Minibinder design review: a DUF1287 domain-containing protein from Campylobacter

Target sequence: MKKAYKNIDNRLVFNIATYVQCTEFDVSDDTFLPGDIVTWMLPRNLPHIGVISDKFEGQTPLVIHNIGSGVQEENILYNYKITGHFRLK

Starting binder, 69 residues: MSPIENAYLFVDAGEILYEKFGKDNNPRARELADRAEEILDGADDEDAEELEEFGTTVEEALAIVKRLQ

The two are predicted to dock like this:
């Protein structure tokens, strides 16, 4: 970040596409493929990241993510506000 | 999101891609690791403090990066 964005909430704009080649999907897009990267904003403005699994619970894909106790594969895709959805090339 | 927050997220996603989607030839994990390394190499004391709020350190994050490369 070059300047001034600390005076504006830069969490509204920021995404992985700034740094790596990827396809960026609208956060309302409900089609998720295995290997897709999803980001959330957890409580207290904590950014979080996970990878879409090839496993499901019902119709919802599981998410592979790293928490304090290690890597987990859980049904949390819709538990928090999705802030980004990306597919790397 | 600050550059160091991106580096934190890149390390997490890269490790997951590496472990779950192809350990031996995962250019996506490597690209994330490369970008994270660039940011981590320039980290100052404030960046290190921010990483501690996420539960990691510059040294720990770089060790993961090197495994992904």
């Amino acid at each position: 970040m070059k300047k001034a964005y600390k005076n504006i909430d830069n969490r509204l704009v920021f995404n992985i596409a700034t740094y790596v080649q990827c396809t960026e999907f609208d956060v309302s897009d409900d089609t998720f493929l295995p290997g897709d990267i999803v980001t959330w904003m957890l409580p207290r403005n904590l950014p979080h990241i996970g990878v879409i699994s090839d496993k499901f619970e019902g119709q919802t894909p599981l998410v592979i993510h790293n928490i304090g106790s290690g890597v987990q594969e859980e049904n949390i895709l819709y538990n928090y506000k999705i802030t980004g959805h990306f597919r790397l090339k | 999101m600050s550059p160091i927050e991106n580096a934190y997220l890149f390390v997490d996603a890269g490790e997951i891609l590496y472990e779950k989607f192809g350990k031996d030839n995962n250019p996506r994990a490597r690209e994330l690791a490369d970008r994270a390394e660039e940011i981590l190499d320039g980290a100052d004391d404030e960046d290190a403090e921010e990483l501690e709020e996420f539960g990691t350190t510059v040294e720990e994050a770089l060790a993961i990066v090197k495994r992904l490369q």

The site was largely hydrophobic. Target strands supplied I49, V51 and I64, a helix supplied I16 and Y19, and loops added F14, V20, P34 and L88. The binder's first helix lay across this surface, with its N6 and F10 on target Y19, its L9 and A13 on target I49, and its I16, L17, K20 and F21 around target V51 and I64. Its second helix reached target Y19, V20 and L88.

All structures here were modeled, and all binding outcomes were predicted from them rather than measured. Each round mutated the template, meaning the best binder so far.

Round 1. The mutation was R35K, in the second helix, and the predicted direction of binding was sharply downward. Binder R35 had rested on target Y19, and the lysine variant could not be placed reliably on the target. Lysine kept the positive charge, so the missing feature may have been arginine's flat guanidinium group, which suits an aromatic ring. The template was unchanged.

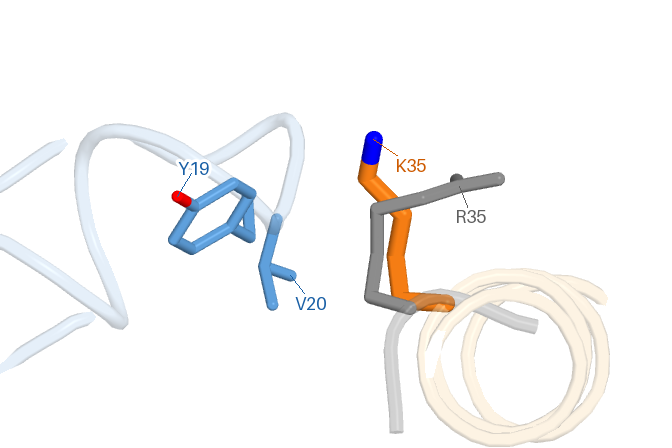
R35K beside target Y19 and V20, with the old side chain gray, the new one orange and target residues blue. Only one of the repeated predictions is pictured each time, with dashes for its possible hydrogen bonds; only those that persist from model to model count as bonds in the text.

Round 2. The bottom line on P3Y with R28Y was much poorer predicted binding. Binder P3 had only grazed target Y19, while binder R28 had leaned on target L88 and hydrogen-bonded to its backbone. No dependable complex emerged, so the cost could not be divided between the two tyrosines. Neither was kept.

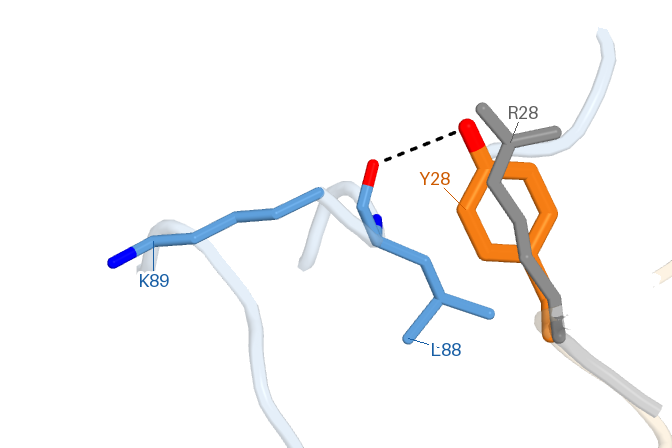
R28Y with target L88 and K89.

Round 3. The F10Y and L17W variant's computed affinity decreased greatly. Binder F10 had sat against target I16 and Y19, and binder L17 against target V51. An added hydroxyl or a bulky indole may have fitted these nonpolar surfaces badly, but the variant's placement was too uncertain to tell. The starting design remained the template.

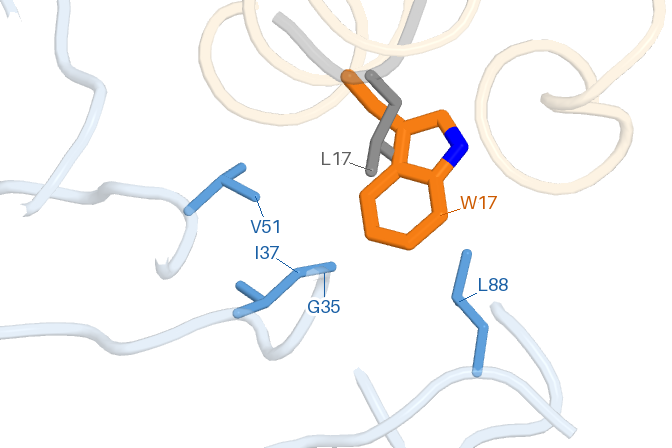
L17W with target G35, I37, V51 and L88.

Round 4. With F21L applied, predicted binding was enhanced. Late in the first helix, binder F21 had covered target P34, G35, V51 and I64, whereas leucine retained only I64. The smaller side chain may have let the helix settle more comfortably, although the reduced contact alone did not explain the gain. This variant became the template.

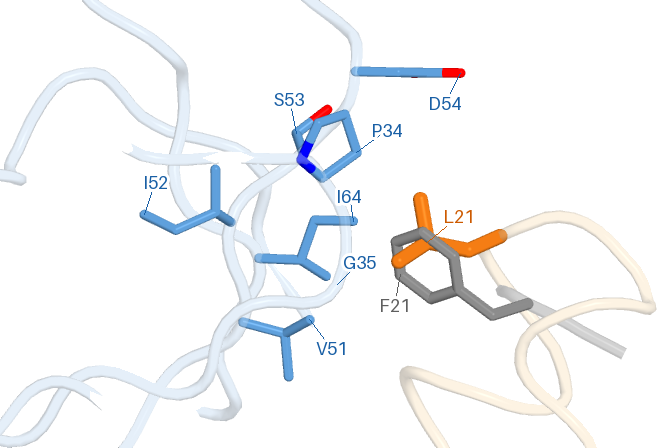
F21L among target P34, G35, V51 and I64.

Round 5. What L17F and E46Q did to modeled binding was weaken it severely. Binder L17 had touched target G35 and V51, while binder E46, in the third helix, had no lasting contact. The variant found no convincing position and was dropped. Crowding by the new ring was a plausible cause, though it was not tested alone.

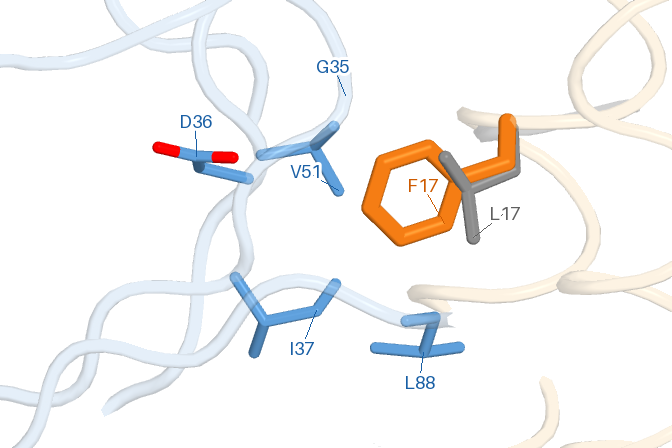
L17F laid onto the earlier design's pose, with target G35, D36, I37, V51 and L88.

Round 6. What N6I and L21M produced was tighter predicted binding. Binder N6 had touched target L12 in the template, and isoleucine instead met target F14, N15 and Y19. Methionine traded leucine's contact with target I64 for P34 and V51. The binder shifted, its M1 forming a backbone hydrogen bond with target F14 and its L9 reaching target P47 and H48, while its D12 and L17 left target N66 and G35, respectively. A nonpolar side chain among aromatic rings and methionine's flexible reach could each have helped. Both mutations were carried forward.

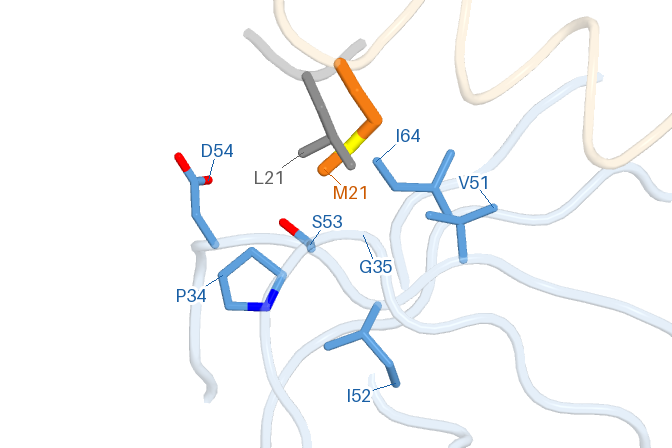
L21M among target P34, G35, V51 and I64.

Round 7. For I6L with R28E, the computed direction of binding was steeply downward. Leucine kept target Y19 but lost F14 and N15, suggesting that side-chain branching mattered here. Glutamate still touched target L88 but lacked the hydrogen bond that arginine had made to the backbone of target K89. The binder also moved, breaking its M1 backbone bond to target F14 and its M21 contact with target V51. Either mutation could have been responsible, and both were discarded.

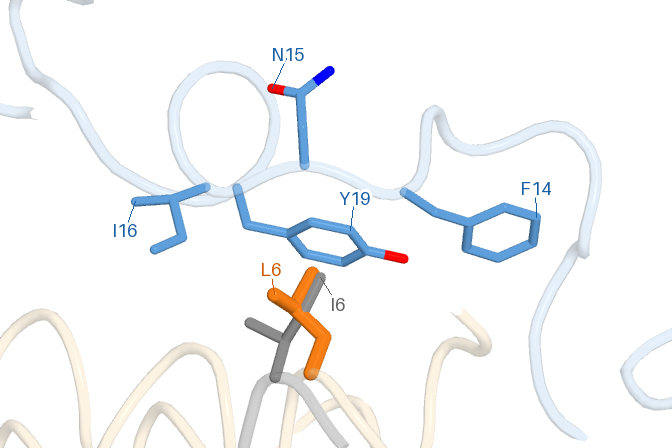
I6L with target F14, N15, I16 and Y19.

Round 8. D12I with L32P came down to far poorer predicted binding. Binder D12 had brushed target I49 and N66, and binder L32 had nestled against target V20 and L88. The variant gave no trustworthy complex. Proline lacks a backbone amide hydrogen and may have disrupted the second helix, although D12I could also have contributed. The template stood.

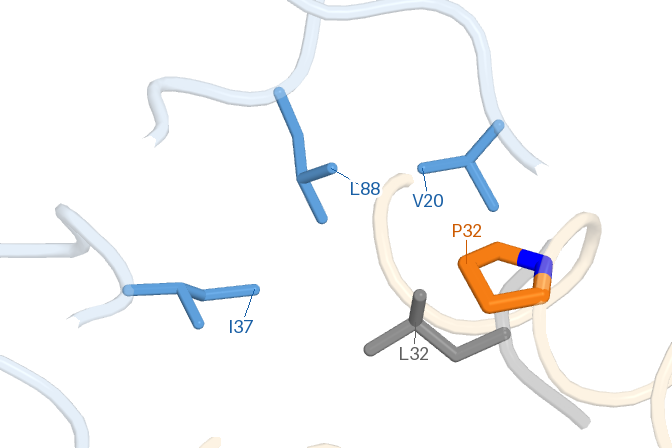
L32P laid onto the earlier design's pose, with target V20, I37 and L88.

Round 9. The I16T variant's expected affinity fell steeply. Binder I16 had pressed against target V51, I64 and H65, and with threonine the binding arrangement became uncertain. Threonine is similarly branched but smaller and polar, so it probably covered this mostly hydrophobic strand surface poorly. Isoleucine stayed.

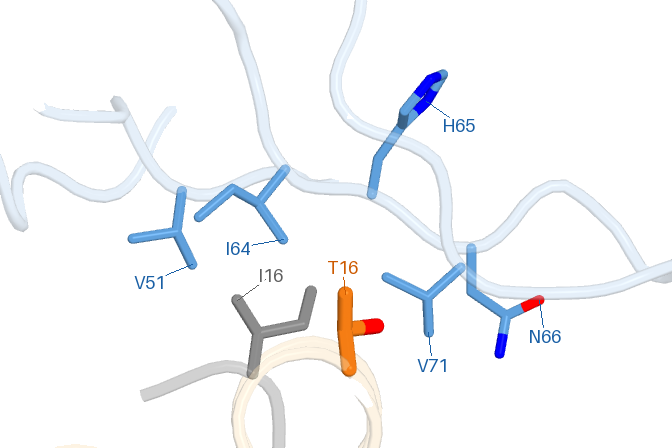
I16T with target V51, I64, H65, N66 and V71.

Round 10. With L17K applied, modeled binding was greatly reduced. Binder L17 had contacted target V51, and no reliable placement was found for the variant. Burying a charge beside valine was probably costly. This single mutation showed that position 17 was sensitive in its own right, and leucine was retained.

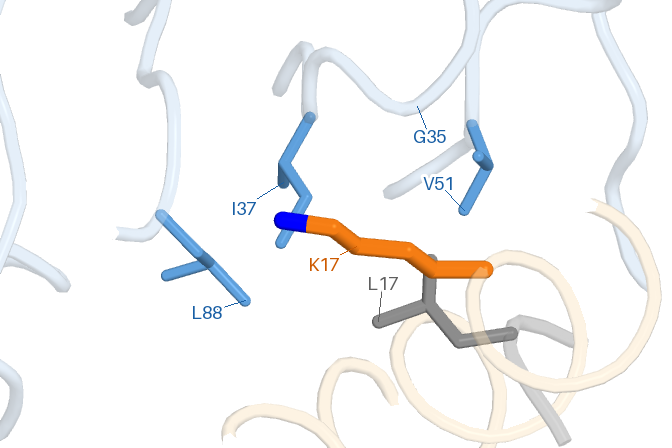
L17K laid onto the earlier design's pose, with target G35, I37, V51 and L88.

Round 11. The effect of A13Q and E31N was to weaken predicted binding drastically. Binder A13 had sat on target I49, while binder E31 had touched target V20 and hydrogen-bonded to the backbone of target Q21. Glutamine may have been too polar for its surroundings, or asparagine too short to reach, but there was no credible complex to check. Neither was adopted.

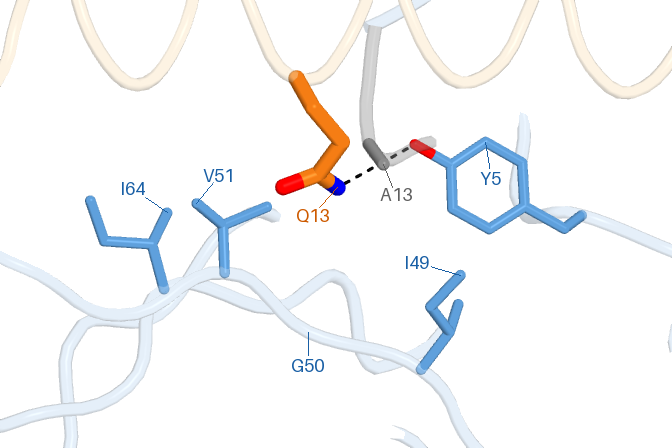
A13Q with target Y5, I49, G50, V51 and I64.

Round 12. F10M and R28K together produced much tighter computed binding. Binder F10 had touched target I16, Y19 and V20, and methionine kept only Y19. Lysine stayed on target L88 without arginine's hydrogen bond to target K89. Binder I6 gained target I16 and binder D12 gained target I49, while binder M1 lost its backbone bond to target F14 and binder E31 released target V20 and Q21. A flexible methionine may have let its neighbors fit more closely, but the contacts did not clearly explain so large a gain, and neither mutation was isolated. The pair entered the template.

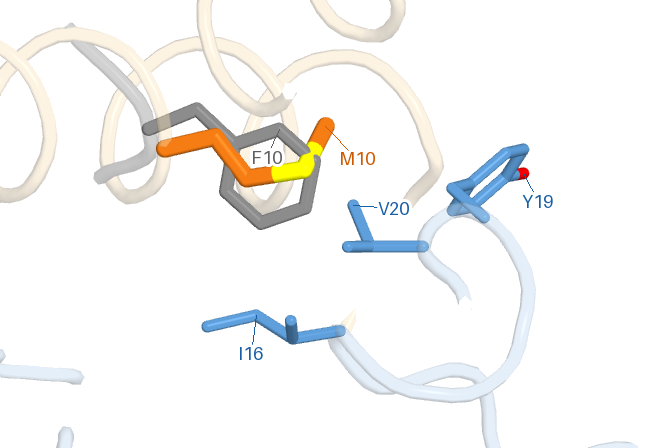
F10M with target I16, Y19 and V20.

Round 13. With P3M and L17K, predicted binding went sharply downward. Binder P3 had skimmed target Y19, and binder L17 had rested on target V51. The variant had no well-defined bound position. L17K had already been damaging alone, so it was probably enough to explain this result, leaving the effect of P3M unknown. The template was kept.

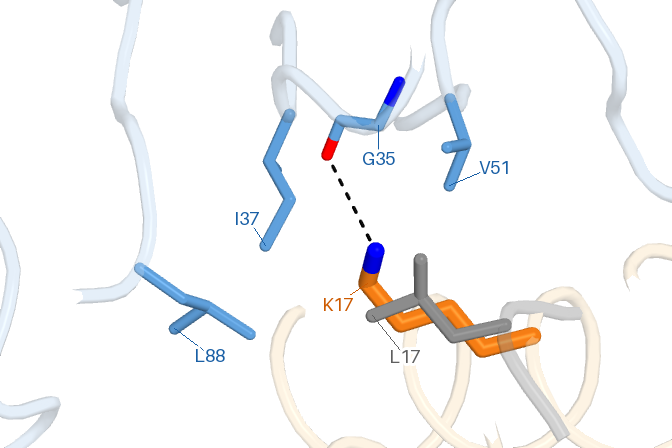
L17K with target G35, I37, V51 and L88.

Round 14. The bottom line on K20E was that modeled binding was essentially unaffected. Glutamate touched target I64 and V71 as lysine had, and binder P3 picked up target F14. Tolerance of a charge reversal suggested that this contact relied on the side chain's carbon stem more than its tip. The template retained lysine.

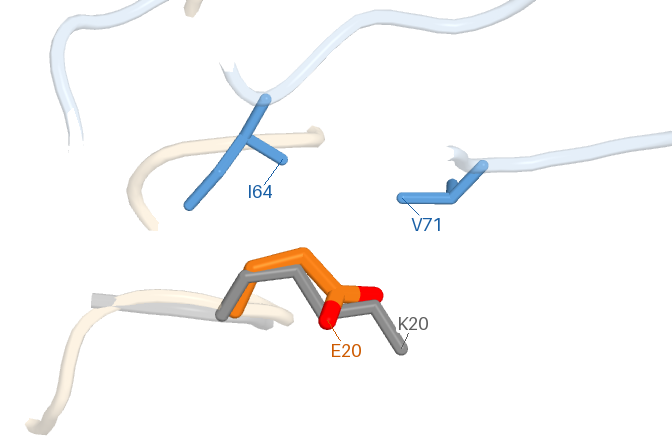
K20E with target I64 and V71.

Round 15. The K20M variant's predicted affinity decreased. Methionine kept target I64 but exchanged V71 for V51. Binder M21 lost its own contact with target V51, and binder M1 left target P47, although binder E31 regained target V20 and Q21. The new hydrophobic side chain may have turned inward and competed with its neighbor. It was not carried forward.

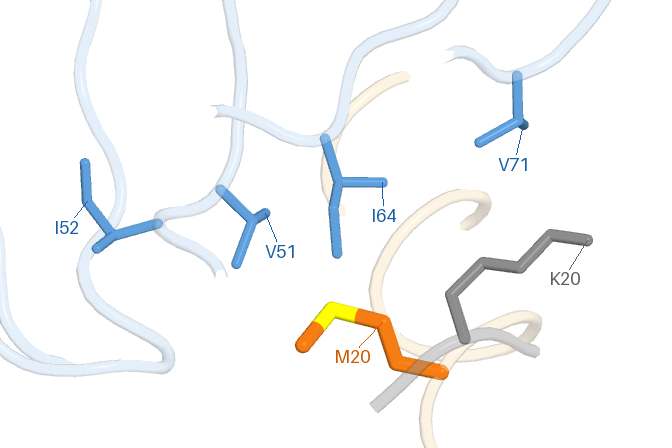
K20M with target V51, I52, I64 and V71.

Round 16. With E5F and L32Y applied, expected binding was heavily reduced. Binder E5 had made only glancing contact with target P47, whereas binder L32 had lain against target V20 and L88. Tyrosine may have been too large or polar for that spot, but with paired mutations and no dependable complex, the cause stayed open. Both were dropped.

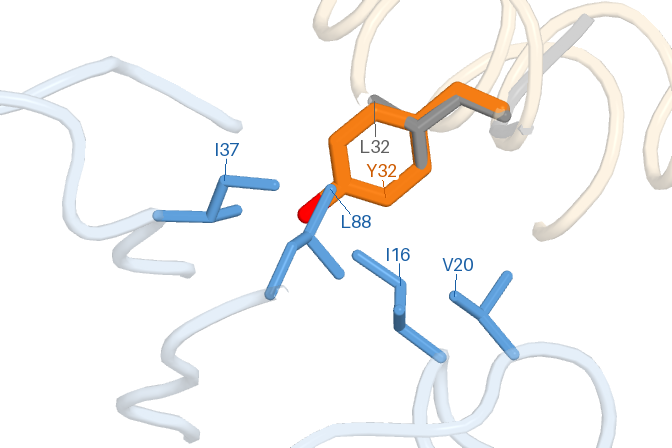
L32Y laid onto the earlier design's pose, with target I16, V20, I37 and L88.

Round 17. What A13L and L32F did to computed binding was weaken it. Leucine added target I37 and V51 to alanine's contact with I49. Phenylalanine also reached target I37 and V51, keeping L88 but losing V20. The binder shifted, its E5, Y8 and L9 gaining target N7, A4 and Y5, respectively, while its M1 lost target P47 and its I6 lost target F14 and I16. The extra bulk apparently pushed it into a less favorable position, and the template stood.

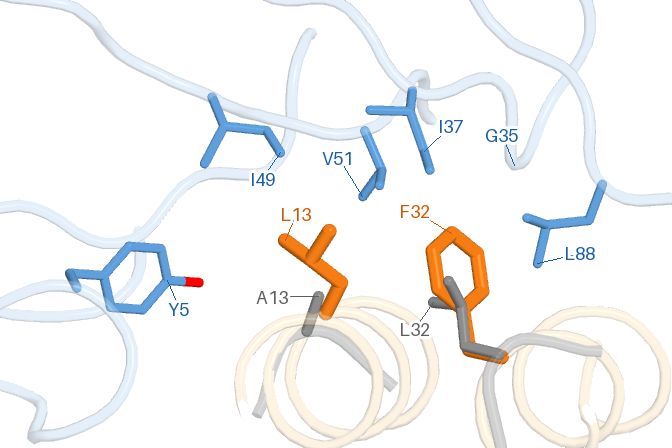
L32F and A13L with target Y5, G35, I37, I49, V51 and L88, the old binder laid onto the new pose.

Round 18. What R30Q produced was much weaker predicted binding. Neither residue at this second-helix position made sustained contact with the target. Elsewhere, binder I6 lost target I16 and binder D12 lost target I49, while binder E31 gained a hydrogen bond to the backbone of target Q21. Direct contacts did not explain the drop, which may have arisen within the binder's own fold. Arginine stayed.

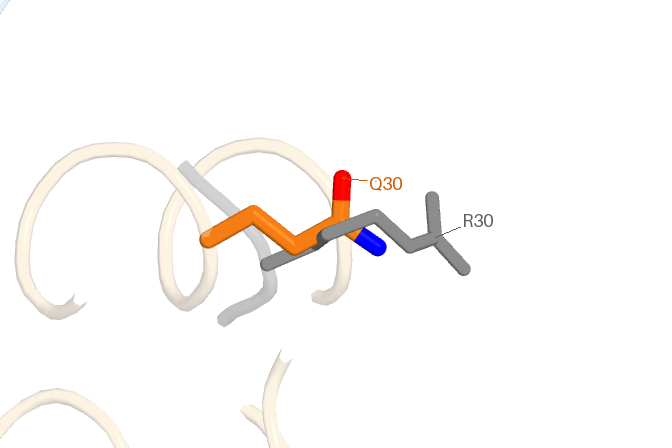
R30Q, with no target residue close enough to be drawn.

Round 19. For P3V, the modeled direction of binding was strongly downward. Binder P3 had grazed target Y19, and valine only brushed target F14 and Y19, a difference too small to explain the result. Proline may have helped shape the start of the first helix, and it was retained.

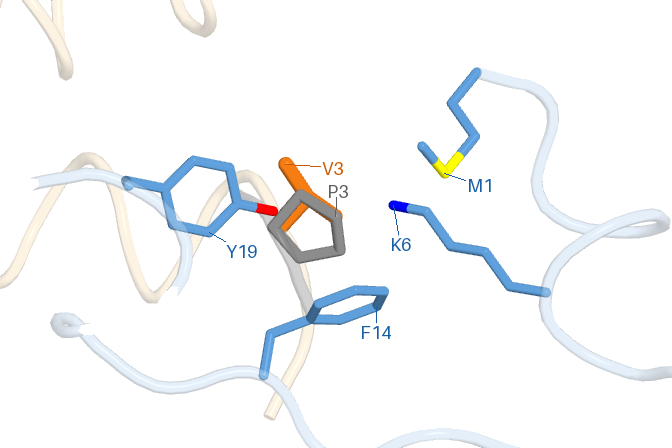
P3V with target M1, K6, F14 and Y19.

The best design was the template from round 12, which differed from the start by N6I, F10M, F21M and R28K. It was predicted to bind far better than the starting binder, and its interface was modeled with confidence.

Final sequence: MSPIEIAYLMVDAGEILYEKMGKDNNPKARELADRAEEILDGADDEDAEELEEFGTTVEEALAIVKRLQ

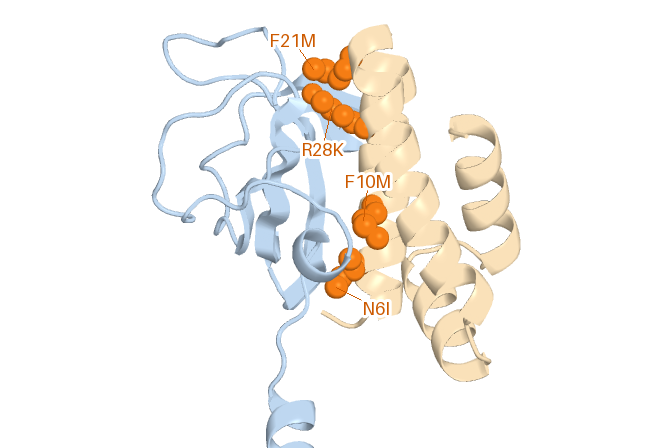
The whole final complex, with the target pale blue, the binder pale orange and side chains that differ from the start as orange spheres.

The predictions favored a first helix with a mostly aliphatic face. Binder I6 met target F14, N15, I16 and Y19, with binder M10 also on target Y19. Binder L9, D12 and a small A13 covered target I49, while binder I16 and L17 supplied branched hydrophobic side chains at target V51. At binder position 21, leucine was preferred to phenylalanine, and methionine did well alongside N6I. Binder position 20 accepted either charge beside target I64 and V71 but fared worse with methionine.

On the second helix, the favored arrangement placed binder K28 on target L88, binder L32 against target V20 and L88, and binder R35 and I39 on target Y19, with lysine no substitute at 35. The support for binder I6, M10, M21 and K28 came only from paired mutations.

The predictions argued against threonine at binder position 16, lysine at 17, and replacing binder P3 or R30 merely because they made little contact. Paired mutations also cautioned, less conclusively, against aromatic rings at 17 or 32, larger residues at 13, and proline within the second helix. Overall, the models favored moderately sized nonpolar side chains that fitted the site over bulkier ones that touched more of it.